A nanobody against a Hymenobacter VbhA domain protein

The starting design is a nanobody that rests all three CDR loops against a largely helical site on its target, an antitoxin VbhA domain-containing protein from Hymenobacter.

Target sequence: MPNLLNEDQQKDWLRRQRTAENTLAIQSLGGTEPNEETIGYFRRYVRGEITLAKAIGQVREQMAQEHTAFRQYLNRGSSMV

Starting nanobody: QVQLVESGGGLVQAGGSLRLSCAASGRTFSIKLLGWFRQAPGKEREFVAVVSKLLGTADYAHSVKGRFTISRDNAKNTVYLQMNSLKPEDTAVYYCAVALTYRGFNDYDYWGQGTQVTVSS

Here is the predicted structure of the unmutated complex.
Amino acid sequence: MPNLLNEDQQKDWLRRQRTAENTLAIQSLGGTEPNEETIGYFRRYVRGEITLAKAIGQVREQMAQEHTAFRQYLNRGSSMV
Amino acid sequence: QVQLVESGGGLVQAGGSLRLSCAASGRTFSIKLLGWFRQAPGKEREFVAVVSKLLGTADYAHSVKGRFTISRDNAKNTVYLQMNSLKPEDTAVYYCAVALTYRGFNDYDYWGQGTQVTVSS
């Protein structure tokens, strides 16, 4: 096998790194620090295994899960009067 | 702005293993990529492996895939190269390097002084 990535694939790998970094920074600015599962999706995106849209979908899923957990925490606090 | 110090080189028999380390200091928050390169006598310096600081995704030269593993420890600002199944052809001075931008696999801003790896038969 030749070098693992040819020049075009190397440029794509670098572009995907930049895109992932920017997307994850935007998630952090929105108040939801990327968790390990979300980071894993962006690793797959950089490797070309999934699309950017799929990785962004995981950002939305993490946000929804954390919203649900936060509401459950508030409800638990209310019943512990 | 970034200083790099390699260690872990030495003499090893073919089939053996070595682990190289490269400690980064200075403005390490700016690092985007960490790489390993090597240069054998009379040859051009060649790419060995790269890892991204943020995601930890890696890629390798074909000649070392399956035998070498690059990793990083962001808490220690250190990049590693685990070299297994070493061959005499791996004999070279190994350099670590860091890039502050995502420019290319061979375009790095700061370089270490190198550590010698010698693989005997």

Residues are numbered sequentially along each chain, without an antibody numbering scheme. All structures and binding outcomes here are computed predictions, not measurements.

CDR1 and CDR3 lie along the target helix carrying Q10, W13, L14, Q17, R18 and E21. CDR2 reaches both that helix and a patch formed by target I39, F42, R43 and V46, while framework residues meet the target's N-terminal end. Every change below is made in the nanobody, on the current lead, which at first is the starting design.

1. In CDR2, L55 rests against target I39, F42 and V46, and its backbone hydrogen-bonds to R43. T57 hydrogen-bonds to target Q17 and touches R43 and V46. Are L55→S and T57→D together predicted to hold the target more firmly? Result: No, far less firmly, and the variant cannot be placed reliably. Both changes put polar groups beside a largely nonpolar patch, a plausible cause, though their effects cannot be separated.

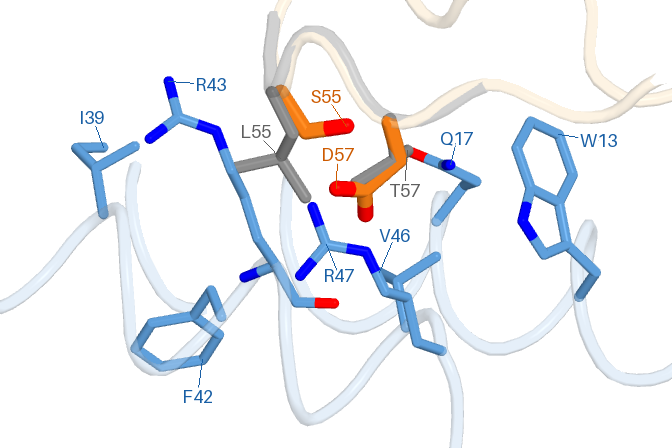
L55→S and T57→D, laid onto the earlier pose near target Q17, F42, R43 and V46, with old side chains gray, new ones orange and target residues blue. Here and below, any dashes link polar atoms that lie close in one sampled model; some don't hold up in repeat predictions, and the text doesn't count them.

2. Y102 in CDR3 lies along target L14, Q17, R18 and E21, hydrogen-bonding to E21 and, through its backbone, to R18. L55 occupies the patch around target F42. Do L55→Q and Y102→T strengthen, weaken or preserve predicted binding? Result: They weaken it greatly, and no dependable pose emerges. Losing a nonpolar side chain at one end of the interface and a broad ring at the other could each be responsible.

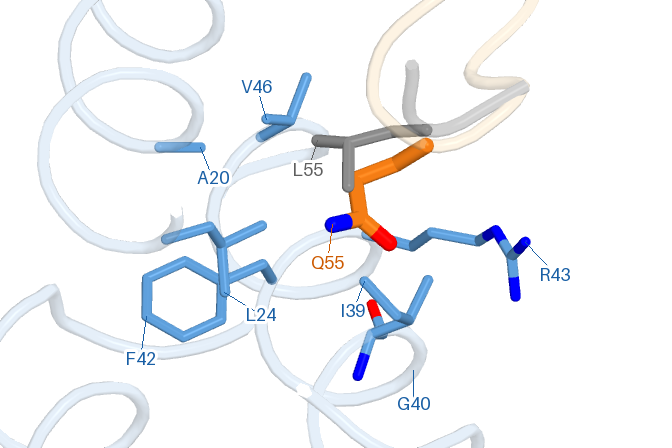
L55→Q, laid onto the earlier pose among target I39, F42, R43 and V46.

3. G104 in CDR3 only grazes target L14. If we make G104→N, do we lose predicted affinity? Result: No, it stays about the same, and the lead is unchanged. Asparagine also just brushes L14, which suggests room for a side chain here.

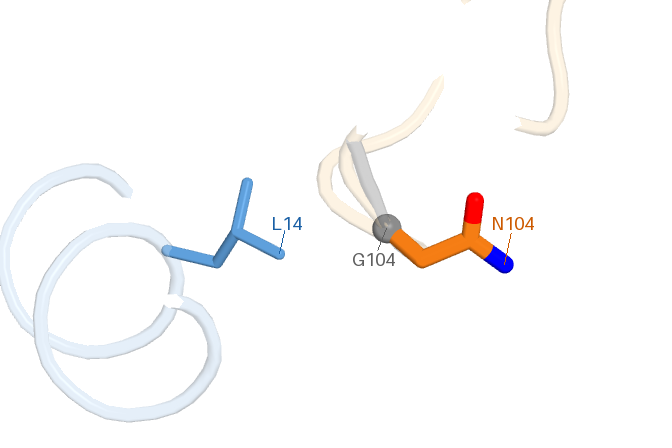
G104→N beside target L14.

4. Assume Y102→N is introduced alone, replacing the ring that spans target L14, Q17, R18 and E21. Is binding predicted to drop? Result: Yes, steeply, and the variant's position on the target is uncertain. Asparagine can form hydrogen bonds but is probably too small to cover this stretch of helix.

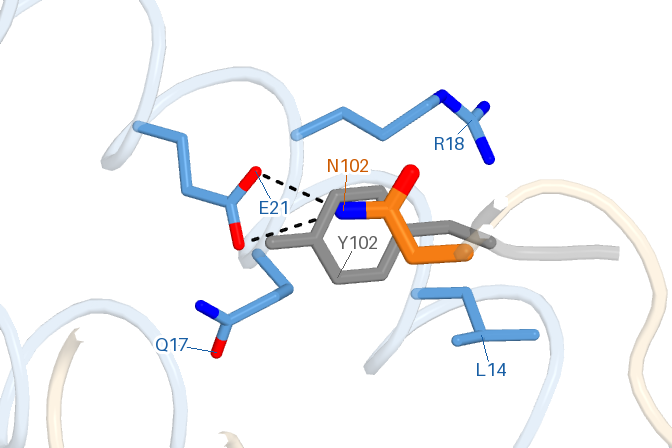
Y102→N with target L14, Q17, R18 and E21.

5. K32 in CDR1 lies against target E21 and forms a salt bridge with it. Is the K32→H variant expected to bind more tightly than the current lead? Result: No, much less tightly, with no trustworthy pose. Histidine is shorter and mostly uncharged at neutral pH, so the salt bridge is probably lost.

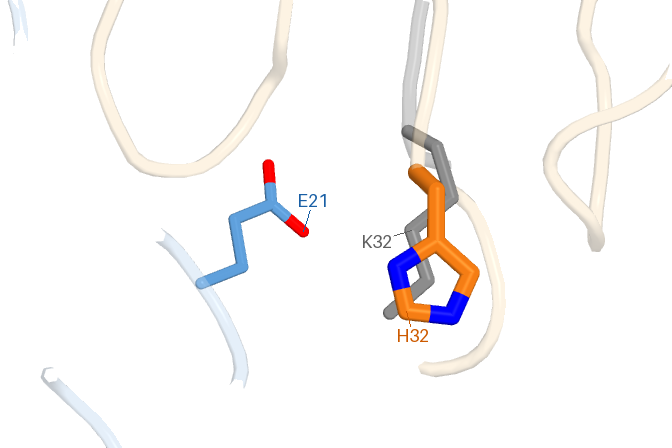
K32→H beside target E21.

6. T57 hydrogen-bonds to target Q17 and touches R43 and V46, while F105 in CDR3 sits against target Q10, W13 and L14. Do T57→V and F105→Y give a firmer modelled grip? Result: Yes, a firmer one, and this variant becomes the current lead. V57 gives up the hydrogen bond, keeps R43 and V46, and reaches target W13. Y105 keeps the same partners as phenylalanine. Nearby, nanobody L55 trades contact with target I39 for closer packing against R43. Valine has threonine's shape without its hydroxyl and may suit these nonpolar neighbors better, but this pair alone cannot assign the credit.

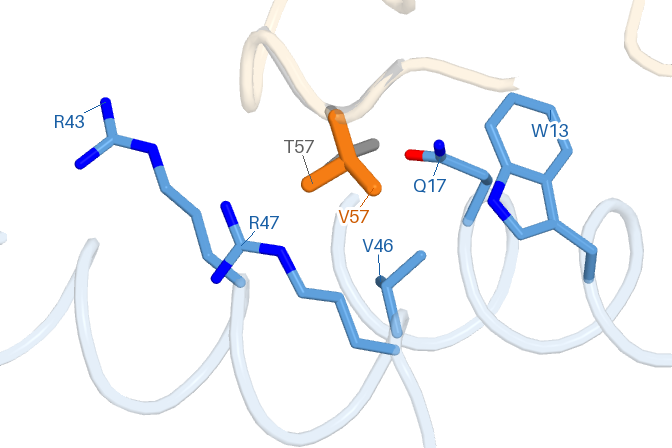
T57→V among target W13, Q17, R43 and V46.

7. L55 now nestles against target F42, R43 and V46, keeping its backbone bond to R43. What is your estimate for L55→W: stronger, weaker or unchanged binding? Result: Much weaker, by this prediction. Tryptophan keeps those contacts, adds target Q17, A20, E21 and I39, and hydrogen-bonds to the Q17 backbone. Nanobody V57 shifts from target R43 to R47. The added contacts do not explain the loss, though the large ring may crowd a space that suits leucine.

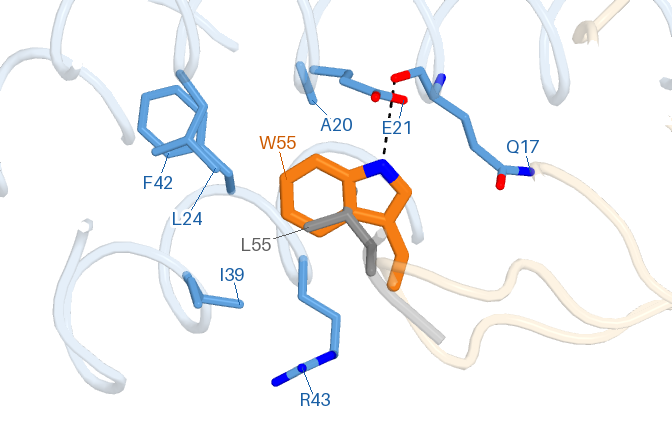
L55→W among target Q17, A20, E21, I39, F42 and R43.

8. V57 sits between target W13, R43 and V46. Does V57→Y cost predicted affinity? Result: Yes, a great deal, and the complex cannot be modelled with confidence. Tyrosine is probably too bulky for a gap that accommodates threonine or valine.

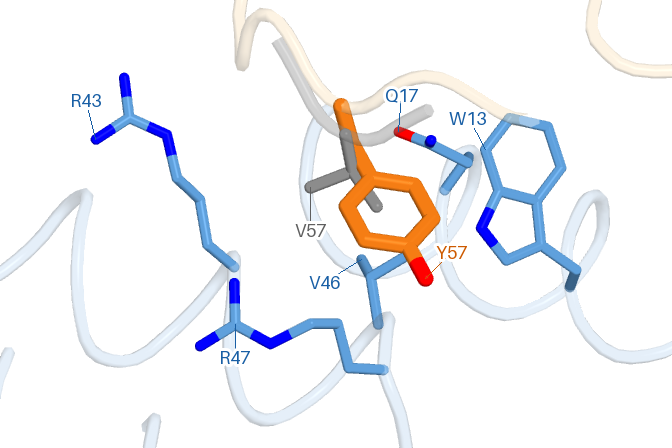
V57→Y among target W13, R43 and V46.

9. L33 in CDR1 leans on target W13, and S52 in CDR2 hydrogen-bonds to target Q17. Suppose we introduce L33→F and S52→T. Is binding predicted to fall? Result: Yes, sharply, leaving no reliable pose. Both changes add bulk against the same helix, and either might crowd it.

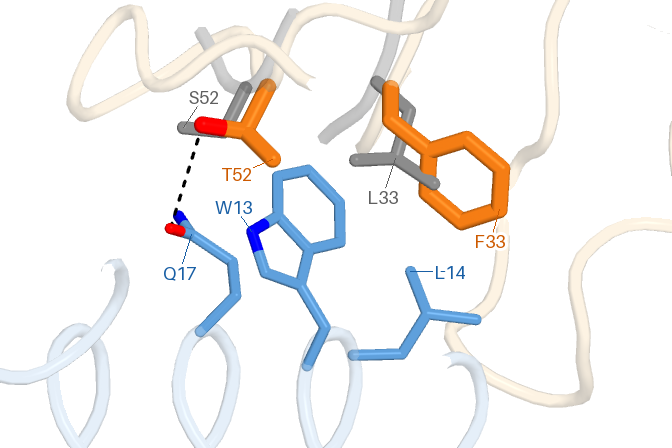
L33→F and S52→T near target W13, L14 and Q17.

10. L55 contacts target F42, R43 and V46. Y102 covers target L14, Q17, R18 and E21 and hydrogen-bonds to E21. Is the variant with L55→V and Y102→F predicted to bind more tightly than the current lead? Result: No, less tightly. V55 retains only the backbone bond to R43. F102 covers the same residues as tyrosine and makes a backbone bond to R18, but lacks the bond to E21. Nanobody L54 and V57 pick up target L24 and R47, respectively. Valine's shorter reach, the missing hydroxyl, or both could account for the decline.

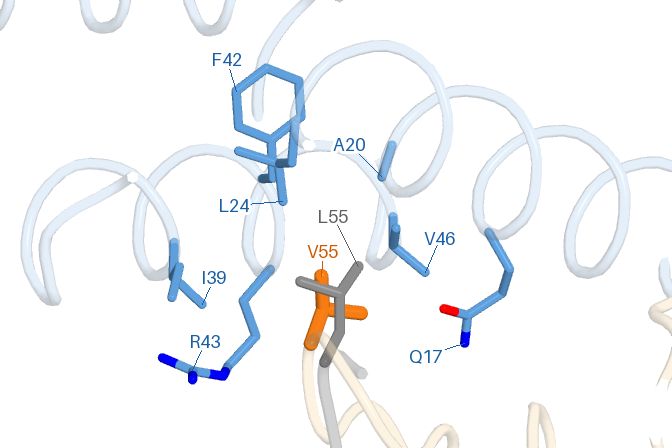
L55→V near target F42, R43 and V46.

11. In CDR3, R103 scarcely meets target L14, while Y105 lies against target Q10, W13 and L14. Are R103→H and Y105→H expected to hold the target more firmly? Result: No, less firmly. H103 reaches target R18, but H105 makes no lasting contact. Lost aromatic packing around W13 is a likely cause, although neither change is tested alone.

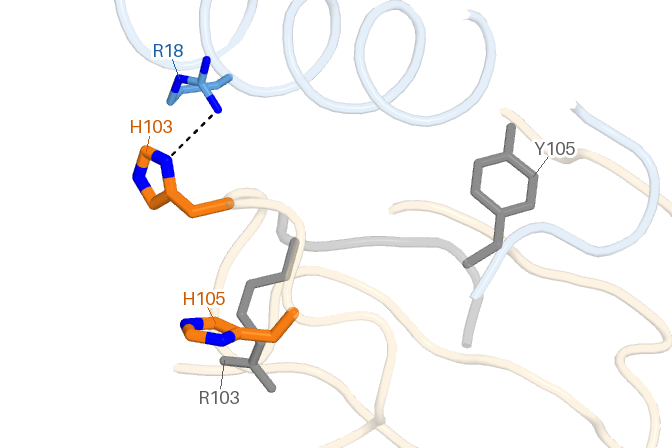
R103→H and Y105→H, with the old nanobody laid onto the new pose near target R18.

12. Y105→F removes the hydroxyl from the ring touching target Q10, W13 and L14. Does it strengthen, weaken or preserve modelled binding? Result: It roughly preserves it, and the lead keeps Y105. Phenylalanine meets the same residues, so the hydroxyl seems dispensable. This variant differs from the start only by T57→V, which points to valine as the main source of the gain in variant 6.

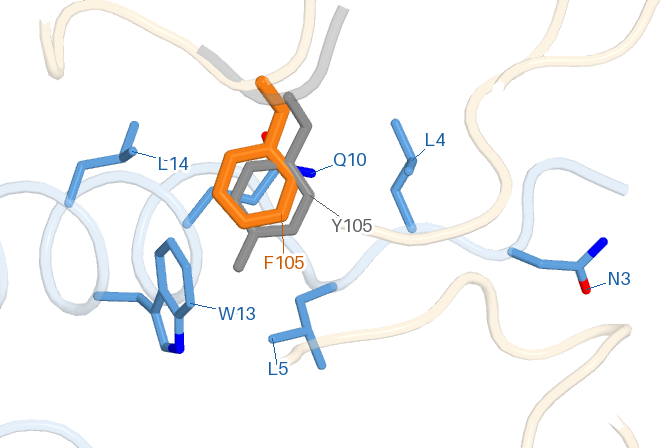
Y105→F beside target Q10, W13 and L14.

13. L55 sits against target F42, R43 and V46, and D59 in CDR2 touches target L5. If we make L55→R and D59→K, does predicted affinity fall? Result: Yes, heavily, and no convincing pose is found. Arginine would bring positive charge into a nonpolar patch beside target R43, and lysine reverses the charge at 59. Either could be harmful.

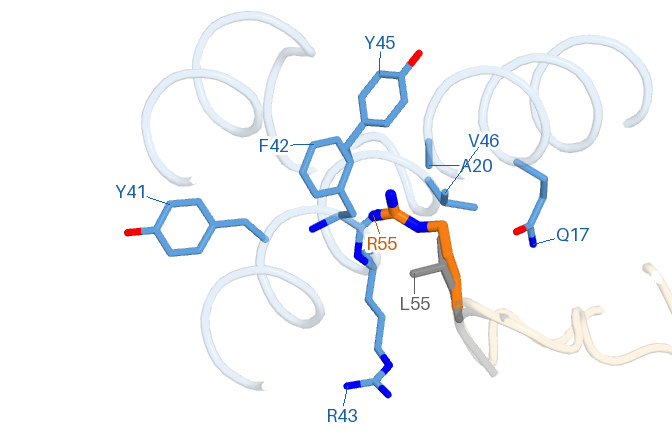
L55→R, laid onto the earlier pose near target F42, R43 and V46.

14. Assume L55→I, which keeps the size of the side chain facing target F42, R43 and V46 but moves its branch point. Is binding predicted to drop? Result: Yes, it drops. Isoleucine keeps F42, R43 and the backbone bond, but touches target A20 in place of V46. Shape appears to matter here as well as nonpolar character.

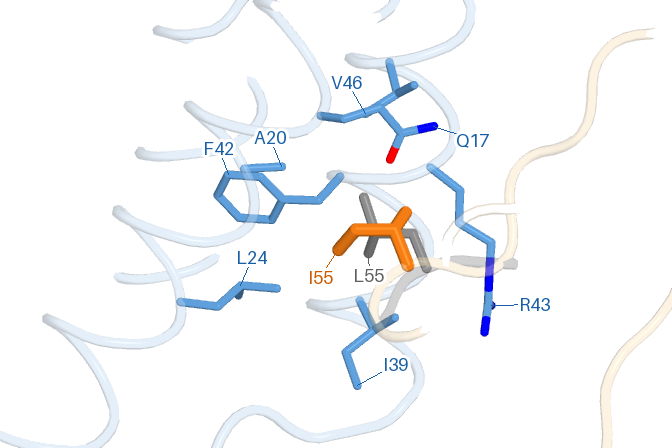
L55→I among target A20, F42, R43 and V46.

15. The lead now carries V57 and Y105, and its Y102 still spans target L14, Q17, R18 and E21. In this background, is the Y102→N variant predicted to bind more tightly than the lead? Result: No, far less tightly. Asparagine keeps R18 and hydrogen-bonds to both R18, through its backbone, and E21, but leaves L14 and Q17. The pose shifts: nanobody F47 meets target Q10, S52 presses against target Q17, and D59 loses target L5. Hydrogen bonds apparently cannot replace the ring's broad contact.

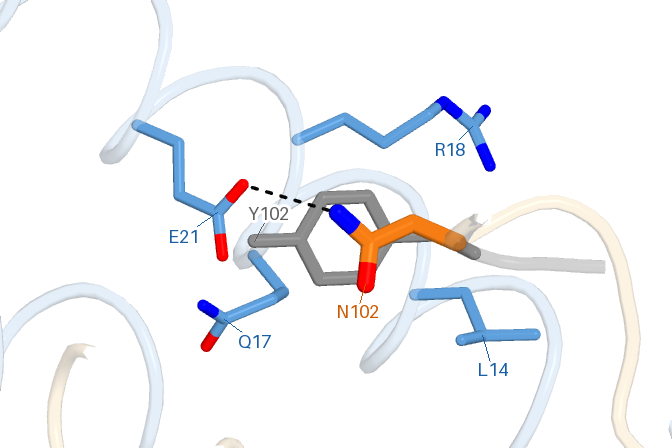
Y102→N alongside target L14, Q17, R18 and E21.

16. L33 rests on target W13. Does L33→I leave the target more firmly bound in the prediction? Result: No, far less firmly. Isoleucine still touches W13, so the contacts do not explain the loss. Branching next to the backbone may disturb the local fit.

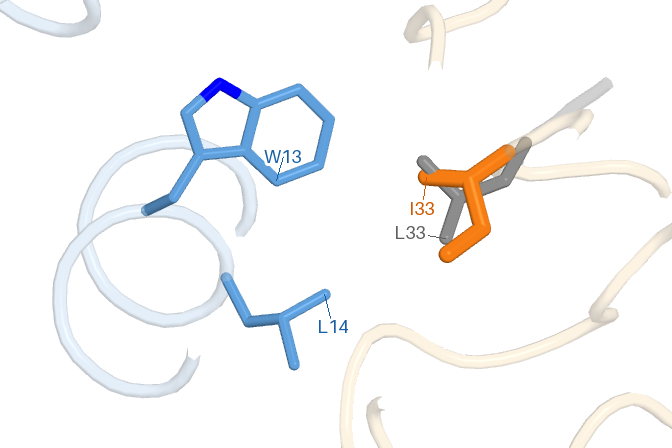
L33→I beside target W13 and L14.

17. G104 makes only glancing contact with target L14. Would you expect G104→S to strengthen, weaken or preserve binding? Result: It strengthens predicted binding, and this variant becomes the current lead. Serine also only skims L14, so the contacts offer no explanation. A subtle effect on the loop is possible, but it would have to be one that asparagine did not provide in the earlier background.

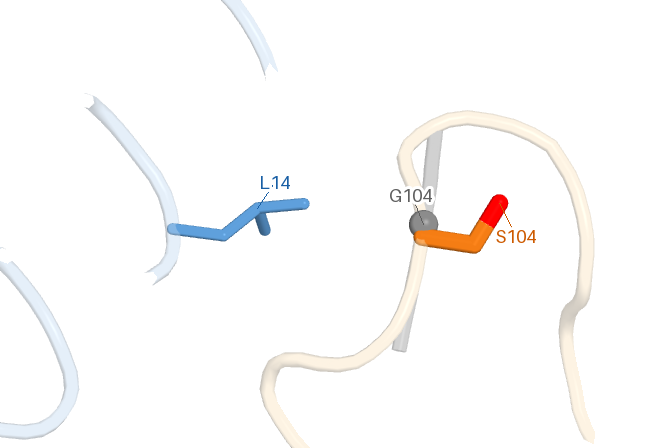
G104→S beside target L14.

The best design overall is variant 17, carrying T57→V, G104→S and F105→Y. It is predicted to bind far better than the start, and its interface is modelled with confidence.

Final nanobody: QVQLVESGGGLVQAGGSLRLSCAASGRTFSIKLLGWFRQAPGKEREFVAVVSKLLGVADYAHSVKGRFTISRDNAKNTVYLQMNSLKPEDTAVYYCAVALTYRSYNDYDYWGQGTQVTVSS

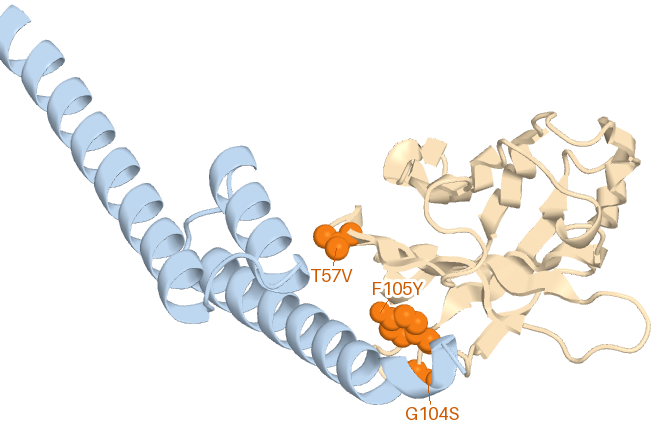
The final complex, with the target pale blue, the nanobody pale orange, and side chains that differ from the start as orange spheres.

What does this target want from a binder? Along its W13 helix, the predictions favor aromatic rings from CDR3: tyrosine at 102, covering target L14 through E21 and hydrogen-bonding to E21, and tyrosine or phenylalanine at 105, against target Q10, W13 and L14. They also favor lysine at 32 to pair with target E21 and leucine at 33 against W13. The final design retains S52's hydrogen bond to target Q17, and serine is preferred at 104 for unclear reasons.

Around target F42, R43 and V46, the predictions favor closely fitted nonpolar side chains: leucine at 55 and valine at 57. They argue against bulky rings at either position, isoleucine at 33 or 55, asparagine at 102 and histidine at 32. Polar or charged residues at 55 also fare poorly, though these appear only alongside other changes. Here, a side chain's fit seems to matter more than how many neighbors it touches.